Side-chain chemistry at an antibody interface with a YcfA family protein

The target, a YcfA family protein from Enterobacterales: MIFYKLIPLKYREVVRALANLGFEMKPKKGTSHEQWIKKEDGHKWVVTVDKSHAPFSRDLIKSMAKQAGMSAKRFHSLCKGTISCDEVLADGLSRD

The starting antibody Fv: VH: QVQLVQSGAEVKKPGSSVKVSCKASGYNSDKIVIHWVRQAPGQGLEWIGVINTFLRMRAYNQKFKGRATITADKSTSTAYMELSSLRSEDTAVYYCARFQDSDSGDNSGMSVWGQGTLVTVSS VL: QIQLTQSPSSLSASVGDRVTITCSASSSVRYMYWYQQKPGKAPKAWIYKTSNLESGVPSRFSGSGSGTDYTLTISSLQPEDFATYYCQQLRNHQFTFGGGTKVEIK

Predicted complex (target, then binder):
């Protein structure tokens, strides 16, 4: 069992990836929590980002990836820029 | 092995709309990634757009934004492309296509194509 | 939106000739994809990610390039290579094709 492949993500890496995926930030009043919201195909998707916990470790990466509707590996790769959003948009290789 | 089967040919009048379907078979996934490409008689390939239900995204060639609408029905593994305000210049064969799913990565690019749907726009 | 300009738009060549088709992008792209199309048929994926041959593509085909300038080369043209070739790029969610290059055997 291999648990330690995910390098922590910086706040900028996460929000850049969310913006590239079409999410828009909607701050909550009086908190460091941000809601990143995307509306598509009659559905609303929300990713919660708490900038006070950056750099984000494995459990937070998994949580944000689940909210974004993808695997932690794919989300992490998008955030690090090792794959592009164009490649993922074009490609049907995701099985999650 | 994904196969893409499109709806049949259509004859349309200018100003109307057409909706072409593309059903994926031989693939057991509710995630749909389908591109639409057209080719007018004697002309080159023209990318219309893509739907990616995994990323929950759609993208359109700017030329068709406002006239083209791409949708998907996950329960039937079917994508649709609707083109409105048809003109004679929209007469073309409309293809759906996708990247092949492969663990090896050898069949990247749009390697799976539907049979094409001829749409004729005439008065 | 990135424009792809293919050159030449058409060419005639003899069996055995070396043929080079170019695809120029109006701004830098990461990869180029190539398709072969024969009359009355859907396009076939031919070269992916600039230089990788799809399964079943003869080794006389090669692809190269980077930035804005990409090529497809046929080292020794064969009669079955008579077709139209298209380039495609994937940048900025605009997955546009070049105008095509028709290859005729003469």
């Amino acid at each position: 069992m291999i648990f330690y492949k995910l390098i922590p993500l910086k706040y900028r890496e996460v929000v850049r990836a969310l913006a590239n995926l079409g999410f828009e930030m909607k701050p909550k009043k009086g908190t460091s929590h941000e809601q990143w919201i995307k509306k598509e195909d009659g559905h609303k998707w929300v990713v919660t980002v708490d900038k006070s916990h950056a750099p984000f470790s494995r459990d937070l990466i998994k949580s944000m990836a689940k909210q974004a509707g993808m695997s932690a590996k794919r989300f992490h790769s998008l955030c690090k820029g090792t794959i592009s959003c164009d490649e993922v948009l074009a490609d049907g290789l995701s099985r999650d | 092995q994904v196969q893409l089967v499109q709806s049949g040919a259509e004859v349309k009048k200018p100003g109307s709309s057409v909706k072409v379907s593309c059903k994926a078979s031989g693939y057991n996934s509710d995630k749909i990634v389908i591109h639409w490409v057209r080719q007018a008689p004697g002309q080159g390939l023209e990318w219309i757009g893509v739907i990616n239900t995994f990323l929950r995204m759609r993208a359109y060639n700017q030329k068709f934004k406002g006239r083209a609408t791409i949708t998907a029905d996950k329960s039937t593994s079917t994508a649709y492309m609707e083109l409105s305000s048809l003109r004679s210049e929209d007469t073309a064969v409309y293809y759906c296509a996708r990247f092949q799913d492969s663990d090896s990565g050898d069949n990247s690019g749009m390697s799976v194509w539907g049979q094409g749907t001829l749409v004729t726009v005439s008065s | 939106q990135i424009q792809l300009t293919q050159s030449p738009s058409s060419l005639s060549a003899s069996v055995g000739d070396r043929v080079t088709i170019t695809c120029s992008a109006s701004s830098s792209v990461r990869y180029m994809y190539w398709y072969q199309q024969k009359p009355g048929k859907a396009p076939k994926a031919w070269i992916y990610k600039t230089s990788n041959l799809e399964s079943g593509v003869p080794s006389r085909f090669s692809g190269s390039g980077s930035g804005t300038d990409y090529t497809l080369t046929i080292s020794s043209l064969q009669p079955e290579d008579f077709a139209t070739y298209y380039c495609q790029q994937l940048r900025n969610h605009q997955f546009t094709f070049g105008g095509g290059t028709k290859v005729e055997i003469k």

The site centres on the target helix C85 to D91, where acidic D86 and E87 precede nonpolar V88, L89 and A90. It also takes in L21 and a patch formed by K38, E40, D41 and W45. Both antibody chains meet the helix, and CDR-H2 reaches the patch.

Antibody residues are marked HC (heavy chain) or LC (light chain), and unmarked residues belong to the target. Numbering runs sequentially along each chain. Each mutant is compared with the parent, meaning the best design so far. All structures and binding effects here come from computation, not from measurement.

1. Once HC R56E/LC L90F is in the sequence, predicted affinity is far lower. In the parent, HC R56 lies against E40 and W45, while LC L90 only grazes D86 and A90. The mutant cannot be placed reliably on the target. A carboxylate near E40 may be repelled, and a phenyl ring may crowd CDR-L3, but this pair does not separate the two effects.

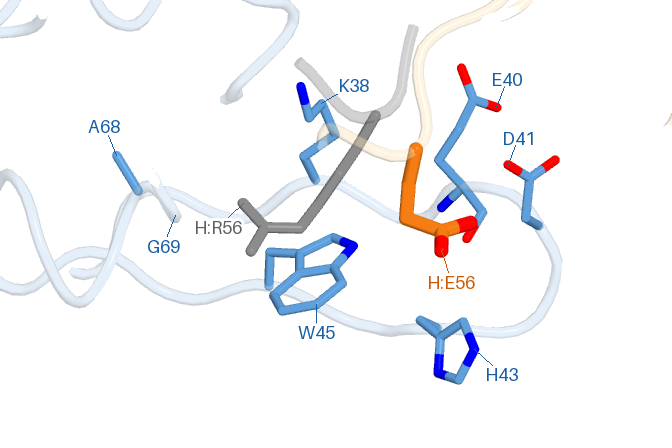
HC R56E overlaid on the parent's pose near E40, D41 and W45, with the old side chain gray, the new one orange and target residues blue. In every panel, a dashed line is a polar contact in that particular model; the description keeps to bonds found in a majority of the models.

2. With HC N52D/LC R30F on the binder, computed affinity falls sharply relative to the parent. HC N52 hydrogen-bonds to the backbone of V88 and L89, and LC R30 forms a salt bridge with E87. Aspartate lacks the amide's hydrogen-bond donor and phenylalanine has no charge, so either edit could be costly. Without a dependable pose for the mutant, this remains an inference.

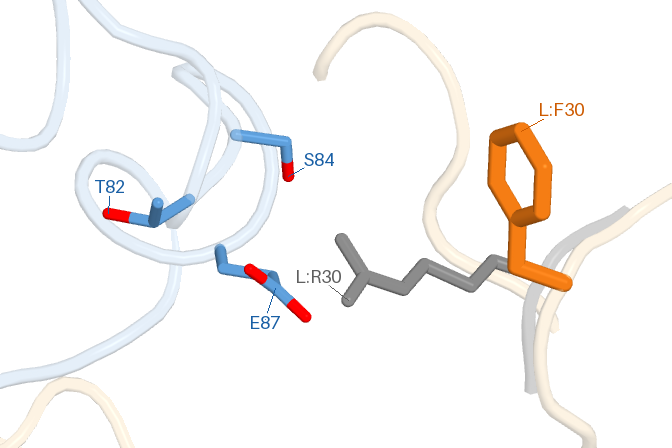
LC R30F overlaid on the parent's pose, with T82, S84 and E87.

3. Engineered into the parent, HC N52P/HC D101Y is predicted to loosen binding greatly. Proline cannot supply the side-chain hydrogen bonds of HC N52 and may distort CDR-H2. HC D101, by contrast, only brushes G92, L93 and R95. The mutant's placement is uncertain, and this comparison alone cannot assign the loss to either edit.

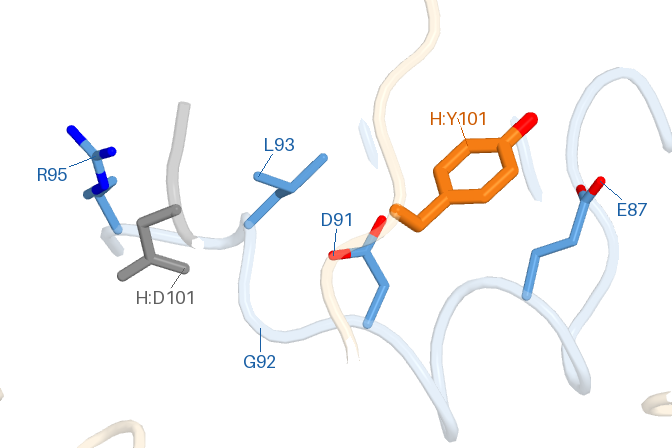
HC D101Y overlaid on the parent's pose, with E87, D91, G92, L93 and R95.

4. All told, the LC L90S mutant is expected to bind more weakly. The leucine makes only marginal contact with D86 and A90, and the mutant yields no trustworthy pose, so contacts do not explain the loss. Perhaps leucine supports the shape of CDR-L3 in a way that a small polar residue cannot.

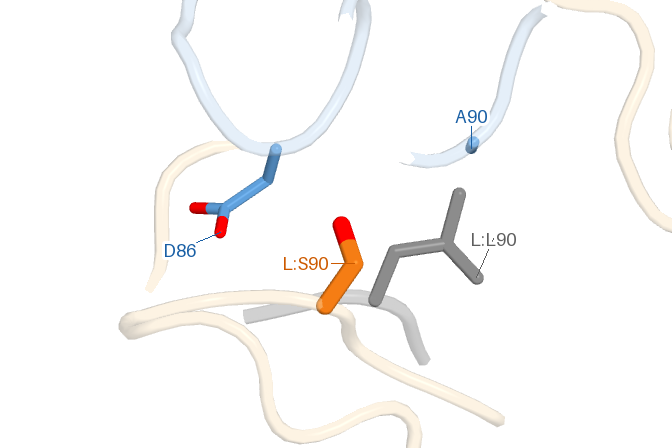
LC L90S beside D86 and A90.

5. Modeled here is HC D101Y alone, and it appears to leave binding about the same. Where aspartate hardly reaches the target, tyrosine rests on I83, E87 and D91, hydrogen-bonds to E87, and bonds to D91 through its backbone. HC F99 trades packing on D91 for a backbone hydrogen bond with G92. Extra contacts thus need not improve a design. This result also points to HC N52P as the likely liability in mutant 3.

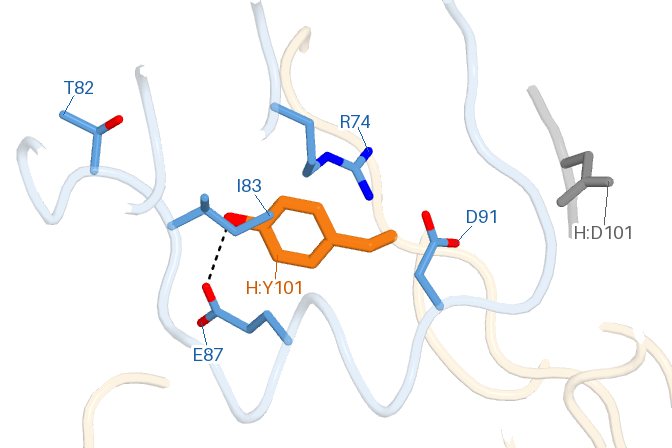
HC D101Y with I83, E87 and D91, the parent overlaid on the mutant's pose.

6. Once HC L55I is in place, predicted affinity is far higher, and this mutant becomes the parent. Isoleucine keeps the backbone hydrogen bond to K38 and the packing against V88 and L89, but gives up L21. Next door, HC R56 gains a hydrogen bond to the backbone of Q67. Branching at the beta carbon may settle the loop into a shape that suits this surface.

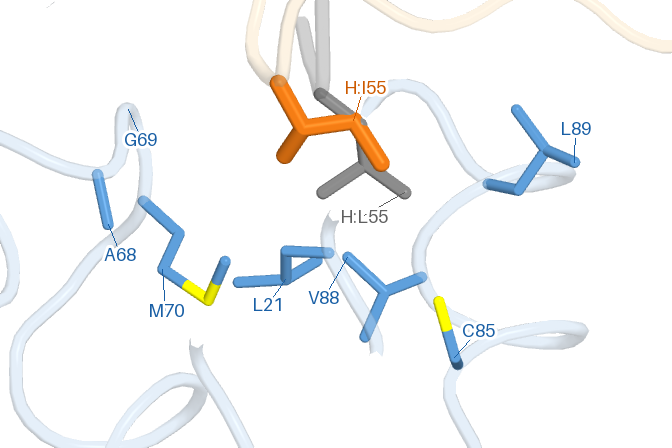
HC L55I among L21, M70, V88 and L89.

7. With HC S102L on the binder, computed affinity roughly matches the parent's, and the edit is not kept. Serine skims L93, and leucine merely skims R95. Added nonpolar bulk seems to find nothing to bury itself against at this edge.

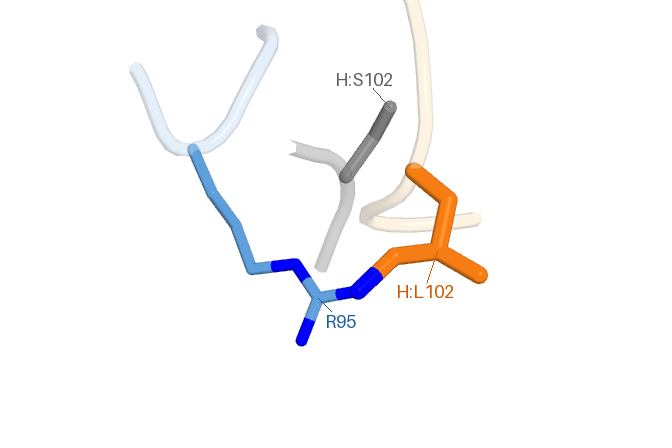
HC S102L near R95.

8. Built into the parent, LC H93G largely preserves predicted binding and is not carried forward. Glycine loses the histidine's side-chain hydrogen bond to D86 and its packing on D86 and L89, but retains the backbone hydrogen bond to D86. The imidazole ring therefore appears dispensable.

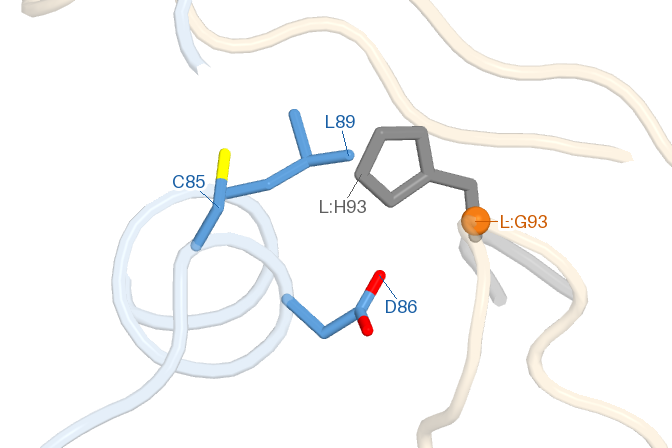
LC H93G with C85, D86 and L89.

9. Overall, the LC F95V mutant is predicted to bind far more weakly. The phenyl ring covers D86, L89 and A90, whereas valine makes no lasting contact with the target. LC H93 also stops packing on D86, although LC L90 starts to. Valine is nonpolar too, so the likely problem is that it is too short to reach the helix.

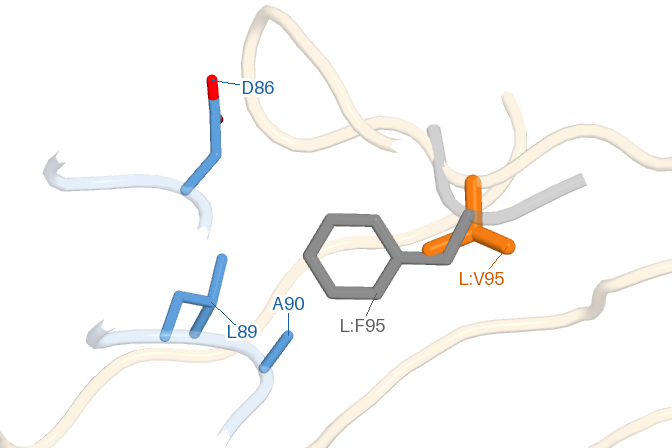
LC F95V facing D86, L89 and A90.

10. The model in this case carries HC R98K/LC R91H, and binding appears essentially unaffected, so the parent stays. HC R98 has a glancing contact with G92 that lysine does not sustain. At LC position 91, arginine and histidine alike hardly meet D86. Both positions look peripheral to the interface.

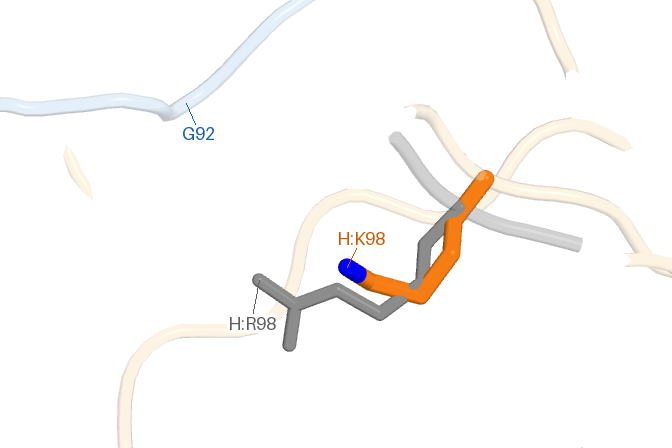
HC R98K near G92.

11. Once HC I55V is in the sequence, expected affinity is about unchanged, and isoleucine is retained. Valine holds the backbone hydrogen bond to K38 and the contact with V88, but no longer packs against L89. Both residues are beta-branched and leucine is not, which supports the inference that shape matters more than size here.

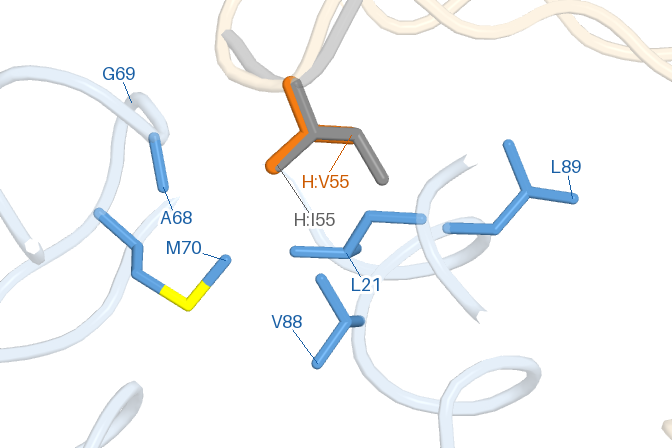
HC I55V among L21, M70, V88 and L89.

12. With LC R91K/LC H93K on the binder, predicted affinity increases, and this mutant becomes the parent. LC K91 grazes D86 just as arginine does. LC K93 keeps the backbone hydrogen bond to D86 and the packing on L89, but loses the histidine's side-chain contacts with D86. Elsewhere, LC R30 gains packing on E87. Added positive charge may suit the acidic helix, although no new salt bridge appears and neither edit is tested alone.

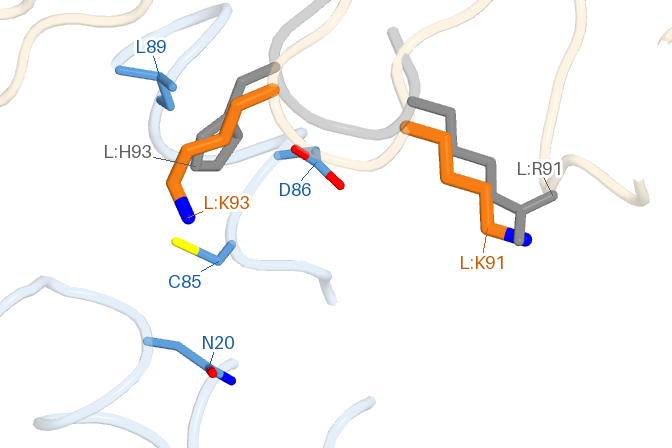
LC R91K/LC H93K with N20, C85, D86 and L89.

13. Introduced into the parent, LC Y31N leaves modeled binding much as it is and is not adopted. Tyrosine leans on E87, which asparagine scarcely reaches. LC R30 shifts its packing from E87 to S84, and HC K31 comes near the like-charged R95. The aromatic contact appears to matter little on balance.

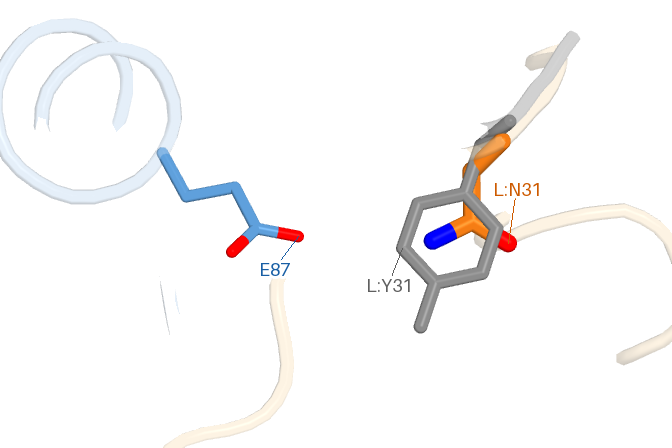
LC Y31N beside E87.

14. All told, the HC R56E mutant is computed to bind more weakly. Arginine packs against E40 and W45, hydrogen-bonds to the backbone of Q67, and bonds to K38 through its own backbone. Glutamate keeps only the W45 contact, plausibly because it is shorter and shares the charge of E40. Elsewhere, HC V33 gains packing on G92 and LC R30 loses packing on E87. The edit probably contributes to the loss in mutant 1, though the parents differ.

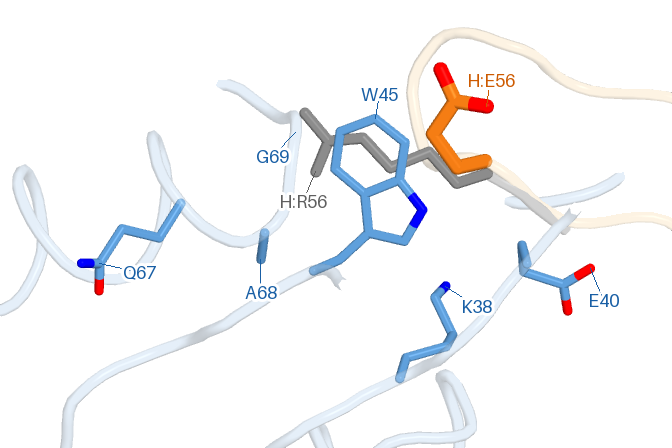
HC R56E with K38, E40, W45 and Q67.

15. What is modeled here is HC F54Y, which appears to make little difference to binding and is not kept. In the parent, phenylalanine just brushes G69, while tyrosine settles against G69 and M70. HC V33 gains packing on G92, and HC D101 on L93. The contacts do not explain why this broader footprint brings no predicted gain.

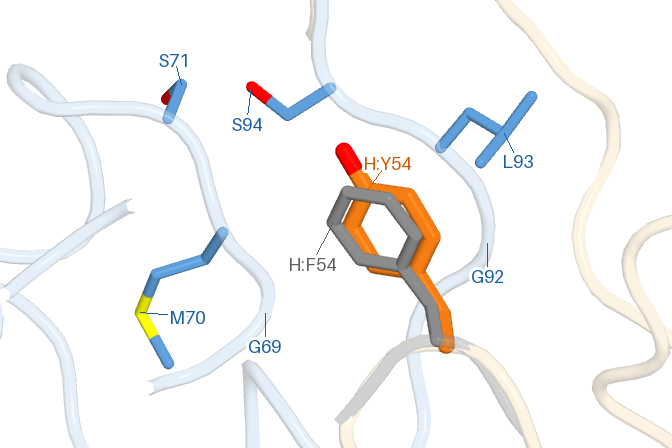
HC F54Y with G69, M70, G92 and L93.

The best design of the series is mutant 12, which carries HC L55I/LC R91K/LC H93K. Its predicted binding is far better than that of the starting design, and its interface is modeled with moderate confidence.

Its sequence: VH: QVQLVQSGAEVKKPGSSVKVSCKASGYNSDKIVIHWVRQAPGQGLEWIGVINTFIRMRAYNQKFKGRATITADKSTSTAYMELSSLRSEDTAVYYCARFQDSDSGDNSGMSVWGQGTLVTVSS VL: QIQLTQSPSSLSASVGDRVTITCSASSSVRYMYWYQQKPGKAPKAWIYKTSNLESGVPSRFSGSGSGTDYTLTISSLQPEDFATYYCQQLKNKQFTFGGGTKVEIK

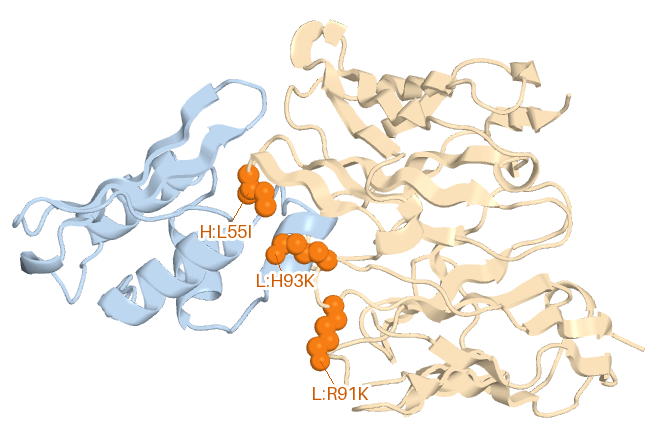
The whole complex, with the target pale blue, the binder pale orange and the side chains changed by HC L55I/LC R91K/LC H93K as orange spheres.

Against this target, the predictions favor well-shaped nonpolar cover for V88, L89 and A90. The clearest preferences are a beta-branched residue, isoleucine or valine, at HC position 55, and the large ring of LC F95. Hydrogen bonds from HC N52 and HC H35 to the helix backbone accompany this packing, although the former is edited only in pairs and the latter not at all.

Around that core, the predictions favor positive side chains facing the target's acids. HC R56 beside E40 and W45 has the most direct support, and lysines at LC positions 91 and 93 are favored as a pair. The model also shows salt bridges from HC R58 to E40 and D41 and from LC R30 to E87, whose separate worth is untested.

The predictions argue against leucine at HC position 55, an acid at HC position 56, a small residue at LC position 90 or 95, and probably the loss of the HC N52 amide. Larger side chains at HC positions 54, 101 and 102 are tolerated but bring no predicted benefit, even where they add contacts.